# Editing a helical minibinder against a hemerythrin-like protein

A tyrosine, with a ring to pack against and a hydroxyl for hydrogen bonding, stood out on the mostly helical target site, among charged side chains and a stretch of valines and phenylalanine. The target was a hemerythrin-like domain-containing protein from a hydrothermal vent metagenome, and the binder was a 92-residue minibinder. All structures and binding outcomes here were computed, and none was measured in an experiment.

Target sequence: MALIKWSEERHMLGIGEVDSQHRRLIDVVNGLQAALSEGQAKEVVCNFLSVMEEYSRNHFSYEEELMLSLGYHGYSAKKREHESFLRQLETLSREYRLGNMTVSMNTLNFLKDWLDHHIVNEDREYSPYTQHHGKGVA

Starting binder: MARRRRRSRRLRRKARRLLRMLRAFADEIPFDDDERRRLRKFYERLDALMDAVEDDDDDDDDRAQRLLDGMMDYEVFIARIAQRRRRRRRRR

Backbone model:
């Protein structure tokens, strides 16, 4: 499946910390496709997945706290989407450890598409709130 | 002291595990001189970030995030090397 190409027009929200975290997640997910396809050592890939899981949890917590501070009414739906991503990441880790390469690659491709779509939607969902509320916070 | 120290210890353990694996990985992959130099800088940066997290238990979420950022930056570096080598193999 195609790599996610970072596009400032499509992906940048204008929130520096969030944009930075999104860029890192996109880069790692793209890199994991190559690592899985090359048959990298199992321990190396498992550790990448463990670090990515911890990073994703912190990233989603950051976004959820930001959404609450802004009064964004879609918080609960977004939190459920975040939990679904983390479950799929757990599935990728488990199936890779078990040696199910077909399931692992399919799950990674789903996660890549989910991530791209999710980041783009955040521009439309809560970014306008930062334009209004960011002035009031400063 | 409790929850922030537990998170900090967990993150430091993950970072140490990452560094050990990267040593083993570097021994298996013939990095060129430039790649080895960049890898050494990542080791030094991660060590400093791990020390910062341990030294200031009260200060927390920002330092934990910086350690996580550093770990991710390193994983991106390694992943890009794997991608570049995959592309070379496919051209042959």
């Amino acid at each position: 499946m195609a790599l996610i190409k970072w596009s400032e027009e499509r992906h940048m929200l204008g929130i520096g910390e969030v944009d930075s975290q999104h860029r890192r997640l996109i880069d790692v997910v793209n890199g994991l496709q190559a690592a899985l396809s090359e048959g990298q050592a199992k321990e190396v890939v498992c550790n990448f997945l463990s670090v990515m899981e911890e990073y994703s949890r912190n990233h989603f917590s950051y976004e959820e706290e930001l959404m609450l501070s802004l009064g964004y009414h879609g918080y609960s739906a977004k939190k459920r989407e975040h939990e679904s991503f983390l479950r799929q990441l757990e599935t990728l880790s488990r199936e890779y450890r078990l040696g199910n390469m077909t399931v692992s690659m399919n799950t990674l491709n789903f996660l890549k598409d989910w991530l791209d779509h999710h980041i783009v939607n955040e521009d439309r969902e809560y970014s306008p709130y930062t334009q209004h509320h960011g002035k009031g916070v400063a | 002291m409790a929850r922030r120290r537990r998170r900090s210890r967990r993150l430091r353990r993950k970072a140490r595990r990452l560094l050990r694996m990267l040593r083993a990985f570097a021994d298996e992959i013939p990095f060129d001189d430039d790649e080895r130099r960049r890898l050494r800088k990542f080791y030094e940066r991660l060590d400093a970030l791990m020390d910062a997290v341990e030294d200031d238990d009260d200060d927390d979420d920002d330092r934990a995030q910086r350690l996580l950022d550093g770990m991710m930056d390193y994983e991106v570096f390694i992943a890009r090397i794997a991608q570049r080598r995959r592309r070379r193999r496919r051209r042959r």

At the start, the binder's helix 3 lay against that tyrosine, Y55, and against target R24, V28 and V51. Helix 1 ran past target V44, N47, S50 and E54. Each candidate was made from, and compared with, the best design so far, called the parent.

## Candidate 1: V76Q

From what the model said, V76Q likely diminished binding greatly. The binder's V76, in helix 3, had packed against target D27 and V28. Glutamine is longer and carries a polar amide, so it may have suited a place beside a valine poorly. The candidate could not be placed reliably on the target, leaving its contacts unknown, and the starting design remained the parent.

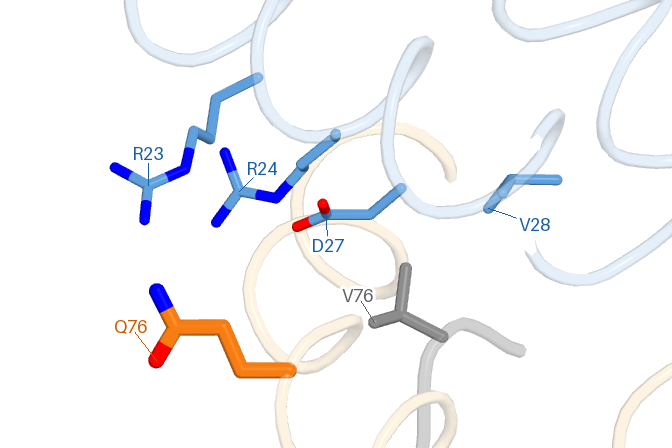
V76Q laid onto the parent's pose near target D27 and V28, with the old side chain gray, the new one orange and target residues blue. Dashes in these pictures mark polar contacts in a single prediction; the text follows the consensus of the predictions, so the two can differ.

## Candidate 2: L11I/L68Y/Q83D

For L11I/L68Y/Q83D, the predicted outcome was a large loss of affinity. In the parent, helix 1's L11 had rested on target E54. In helix 3, L68 had packed against target E54, Y55 and N58, while Q83 only grazed target A34. No trustworthy pose emerged. A bulky tyrosine at 68 might have crowded the interface, but the three edits could not be separated, and none was kept.

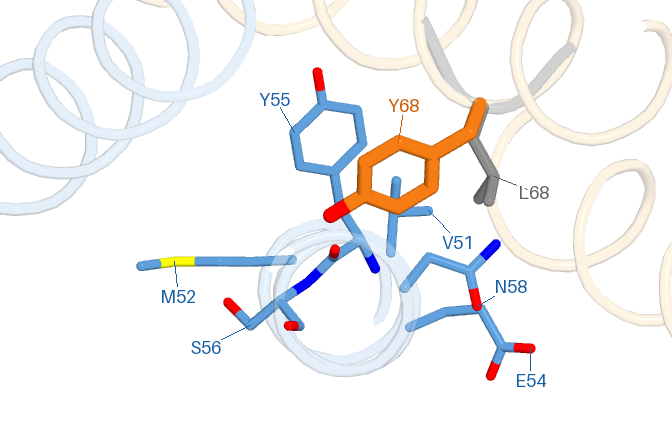
L68Y laid onto the parent's pose among target V51, E54, Y55 and N58.

## Candidate 3: L68H

L68H was predicted to weaken binding to the target sharply. This time position 68 changed alone, and again the binder found no dependable placement. Leucine had offered a nonpolar surface to the ring of target Y55 and to neighbouring E54 and N58. Histidine, like the tyrosine before it, brought a rigid ring with polar atoms, which plausibly fitted that space less well. L68 stayed.

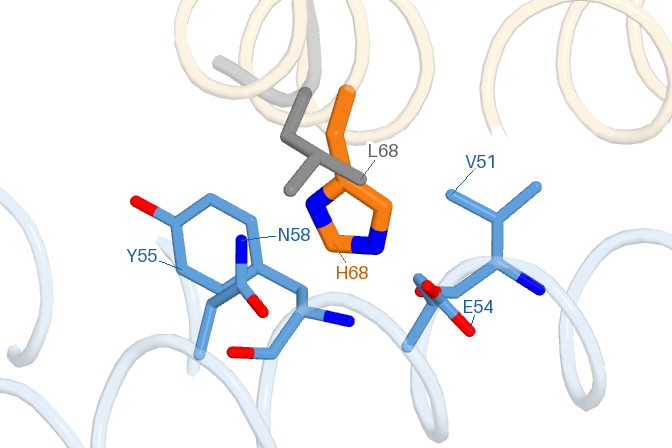
L68H laid onto the parent's pose beside target E54, Y55 and N58.

## Candidate 4: D69E

Under D69E, predicted affinity for the target went down. The binder's D69, in helix 3, had packed against target R24 and Y55, forming a salt bridge with the first and a hydrogen bond with the second, despite the nearby negative charge of target E17. Glutamate kept the charge but added a methylene, perhaps carrying the carboxylate beyond the point where it could serve both partners. The pose was too uncertain to confirm this, and the edit was dropped.

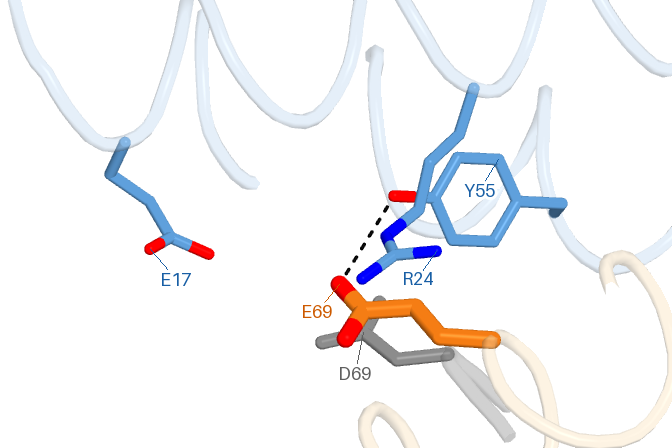
D69E with target E17, R24 and Y55.

## Candidate 5: D73W

The computed binding outlook for D73W was strongly negative. One helical turn from D69, the binder's D73 had also formed a salt bridge with target R24. Tryptophan can stack on arginine, but it cannot balance its charge and needs much more room. Either drawback could explain the result, as no credible pose was found. The parent was unchanged.

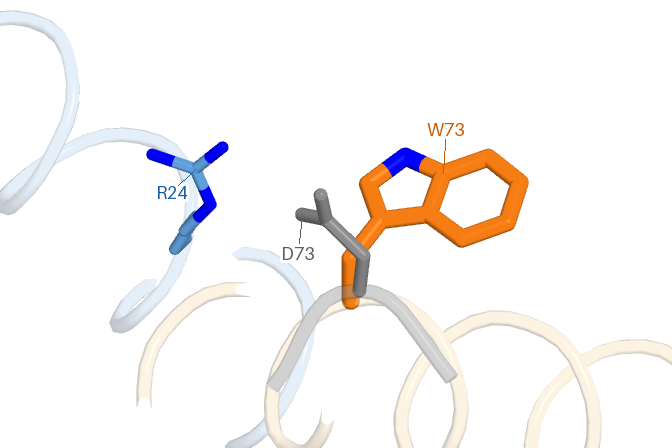
D73W laid onto the parent's pose next to target R24.

## Candidate 6: K14S/A79H/R86H

According to the model, K14S/A79H/R86H likely had little effect on binding. In helix 1, S14 still touched target E54 but lacked the lysine's hydrogen bond to target S50. In helix 3, H79 packed on target V44 and F48, where alanine had only brushed target G31, and H86 kept just a faint version of the arginine's contact with target E38.

The binder also shifted, bringing its L18 onto target V51 and taking its M71 off. Gains and losses may have cancelled, and the edits were not carried forward.

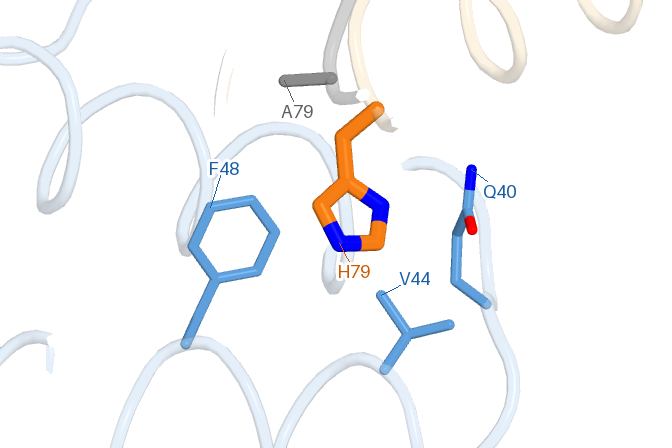
A79H with target Q40, V44 and F48, the old binder laid onto the new pose.

## Candidate 7: A64V

For A64V, the predicted outcome was a gain of affinity. Alanine at this helix 3 position had made no consistent contact, and valine reached target N58 only lightly. Elsewhere, binder D61 came near target E65, a pairing of like charges. The extra nonpolar bulk may have helped at the interface's edge, but the contacts did not really explain the gain. This candidate became the parent.

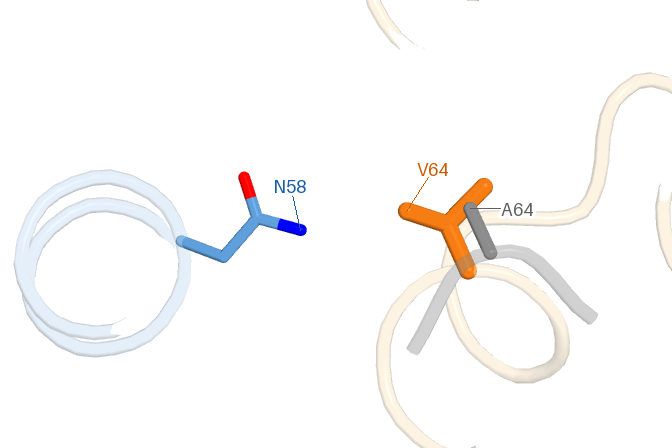
A64V beside target N58.

## Candidate 8: D69F/D73A

D69F/D73A was predicted to weaken binding severely. Both binder aspartates had formed salt bridges with target R24, and D69 had also hydrogen-bonded to target Y55. Neither phenylalanine nor alanine can make those interactions, and no reliable pose remained. Together with candidates 4 and 5, this suggested that the surface around R24 favoured short acidic partners. Both edits were discarded.

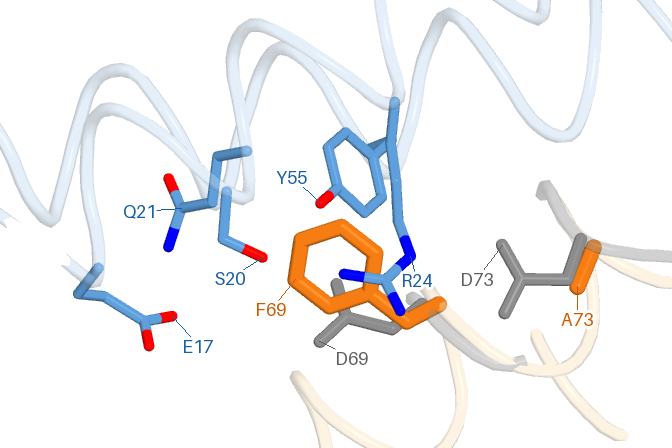
D69F/D73A laid onto the parent's pose near target E17, Q21, R24 and Y55.

## Candidate 9: M72F/R86Q

Under M72F/R86Q, predicted affinity fell steeply. The binder's M72 had nestled among target R24, L25, V28, V51 and Y55. Farther along helix 3, R86 had packed on target E38 and hydrogen-bonded to its backbone. A rigid phenyl ring might not have fitted where flexible methionine did, and glutamine had less reach than arginine. With paired edits and an uncertain pose, the cause stayed open. The parent was retained.

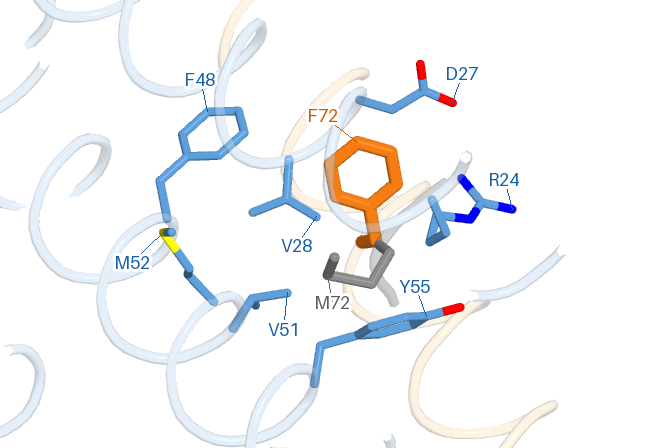
M72F among target R24, V28, V51 and Y55.

## Candidate 10: F25L/F42H/M72V

The computed binding outlook for F25L/F42H/M72V was positive. V72 kept contact with target R24, V28 and Y55 but no longer reached target L25 or V51. In helix 1, the change to leucine gave up F25's packing on target E43, and helix 2's position 42 had no regular target contact before or after. Binder V76 also lost its packing on target V28.

Contacts were thus lost, which left the improvement unexplained, and no single edit could take the credit. All three passed into the new parent.

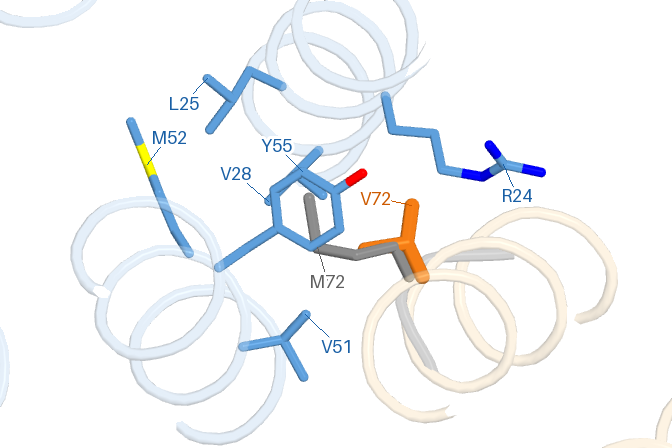
M72V among target R24, L25, V28, V51 and Y55.

## Candidate 11: K14R/A15L

From what the model said, K14R/A15L likely enhanced binding. R14 preserved the lysine's salt bridge with target E54, though it lost the hydrogen bond to target S50 and sat near the positive target R57. L15 packed on E54, whereas alanine had made no lasting contact.

Along helix 1, R10 and L11 let go of target E54, while L18 gained packing on target S50 and E54, and L22 on target N47. This suggested that the helix now leaned on a row of leucines. The two edits were carried forward together.

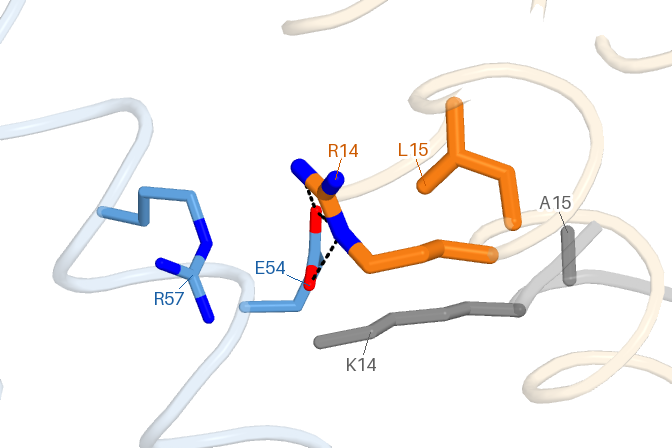
K14R/A15L with target E54 and R57, the old binder laid onto the new pose.

## Candidate 12: R23K/V76Q

For R23K/V76Q, the predicted outcome was a large loss of affinity. Binder position 23, in helix 1, did not engage the target with either side chain. V76 had only skimmed target D27 and F48, and Q76 made a hydrogen bond to D27's backbone. However, the binder shifted, its R66 lost a salt bridge with target E17, and its V72 left target R24. The new bond apparently did not make up for these losses, and the parent stood.

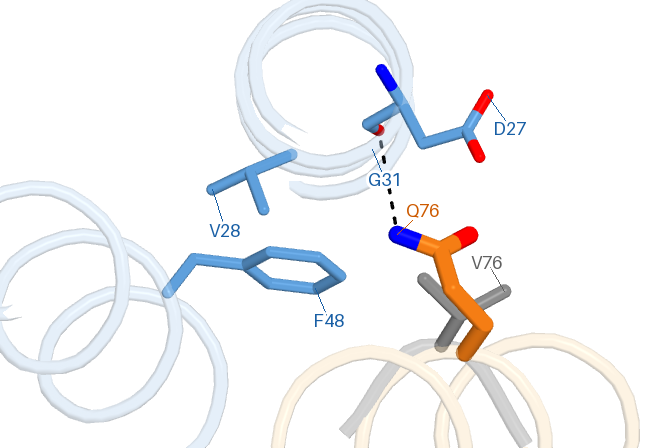
V76Q near target D27, V28, G31 and F48.

## Candidate 13: V76Q

V76Q, now alone on this parent, was predicted to weaken binding greatly. The binder adopted a different pose, in which Q76 had no stable target contact. Valine's own contacts with target D27 and F48 had been light, so its value may have lain in being small and nonpolar enough to let helix 3 settle. That reading also fitted candidate 1. V76 was kept.

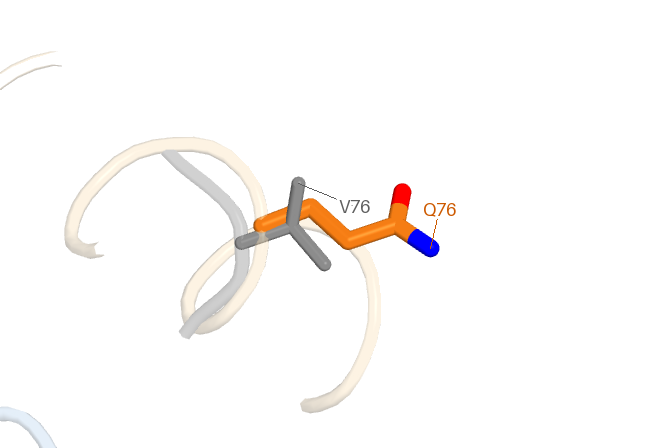
V76Q with the old binder laid onto the new pose and no target residue close enough to be drawn.

## Candidate 14: L22H

Under L22H, predicted affinity for the target dropped sharply. Helix 1's L22 had packed against target N47 and V51, and histidine held neither contact. Binder L18 moved from target E54 to N47, V72 lost target V28, and A79 lost its backbone hydrogen bond to target Q40. New packing by binder L11 and E75 did not appear to compensate. A polar ring probably made a poor partner for target V51, and the edit was rejected.

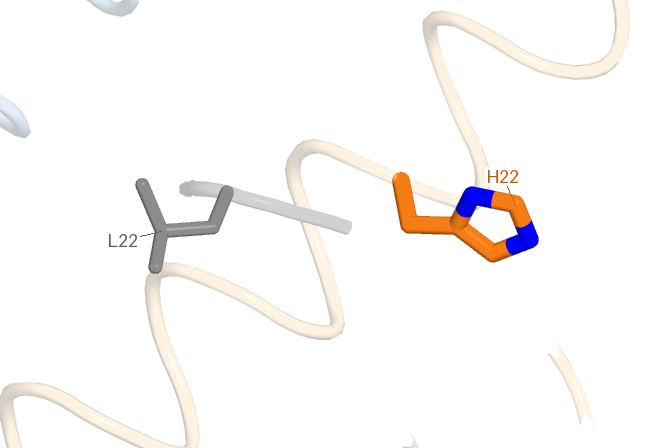
L22H with the old binder laid onto the new pose and no target residue near enough to be drawn.

## Candidate 15: D58T/V76Q/A82L

The computed binding outlook for D58T/V76Q/A82L was strongly negative. Binder loop position 58 stayed out of contact, and Q76 lost the valine's light contacts. In helix 3, A82 had grazed target Q40, but L82 packed on target E54 in a shifted pose. Binder L18 lost E54, and R66 lost its salt bridge with target E17. V76Q had done comparable harm alone, so little could be inferred about its companions. None was kept.

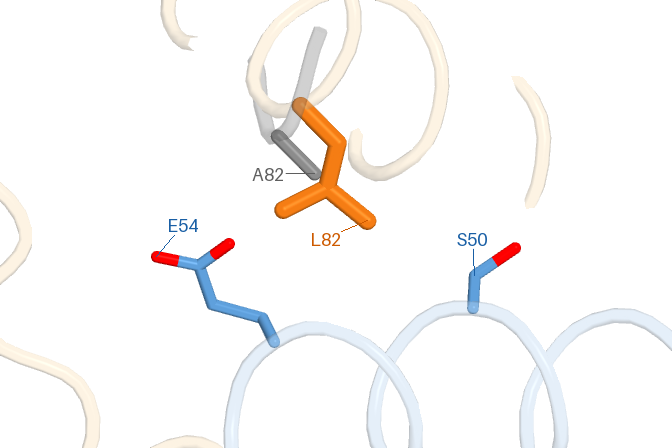
A82L near target S50 and E54, the old binder laid onto the new pose.

## Candidate 16: V72M/R86N

According to the model, V72M/R86N likely diminished binding greatly. M72 kept the valine's contacts and reached target L25 again. R86 had packed on target G39 and Q40 and hydrogen-bonded to the backbone of E38 and G39, whereas N86 made only a hydrogen bond to E38.

Binder R87 lost its salt bridge with target E38, A79 its bond to Q40, and L22 its packing on N47, although M21 picked up N47. The end of helix 3 may have loosened its hold on the target loop, but neither edit was tested alone, and both were dropped.

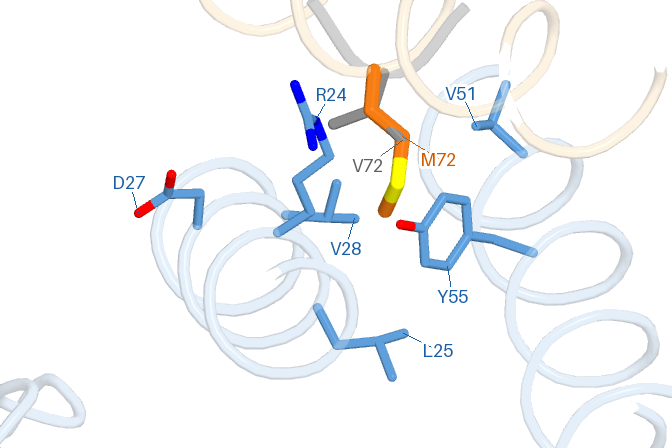
V72M among target R24, L25, V28 and Y55.

## The resulting design

The best design overall was candidate 11, which carried K14R/A15L/F25L/F42H/M72V/A64V. It was predicted to bind far better than the start, with a confidently modelled interface.

Final binder: MARRRRRSRRLRRRLRRLLRMLRALADEIPFDDDERRRLRKHYERLDALMDAVEDDDDDDDDRVQRLLDGMVDYEVFIARIAQRRRRRRRRR

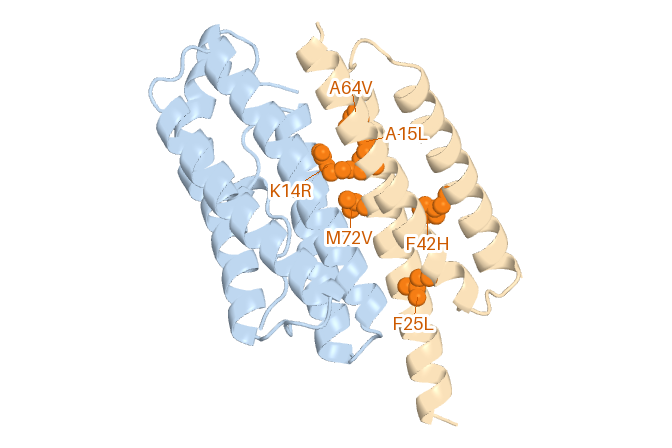
The whole final complex, with the target pale blue, the binder pale orange and side chains that differ from the start as orange spheres.

## What the predictions favoured

On helix 3, the predictions favoured aspartates at binder positions 69 and 73 facing target R24, with D69 also bonding to Y55. They favoured leucine at 68 against target E54, Y55 and N58, and valine at 64 and 76. Valine sufficed at 72, beside target R24, V28 and Y55, although it was never tested alone. The best design also kept R66 paired with target E17, and R86 and R87 around target E38 and the adjoining loop.

On helix 1, they favoured leucine at 22 against target N47 and V51, within a row formed with L15, L18 and L25, and a positive side chain at 14 near target E54.

The edits to avoid, on these predictions, were histidine at 22 or 68, glutamine at 76, tryptophan at 73 and even glutamate at 69. Tyrosine at 68, phenylalanine at 69 or 72, alanine at 73, and glutamine or asparagine at 86 were also suspect, but appeared only alongside other edits.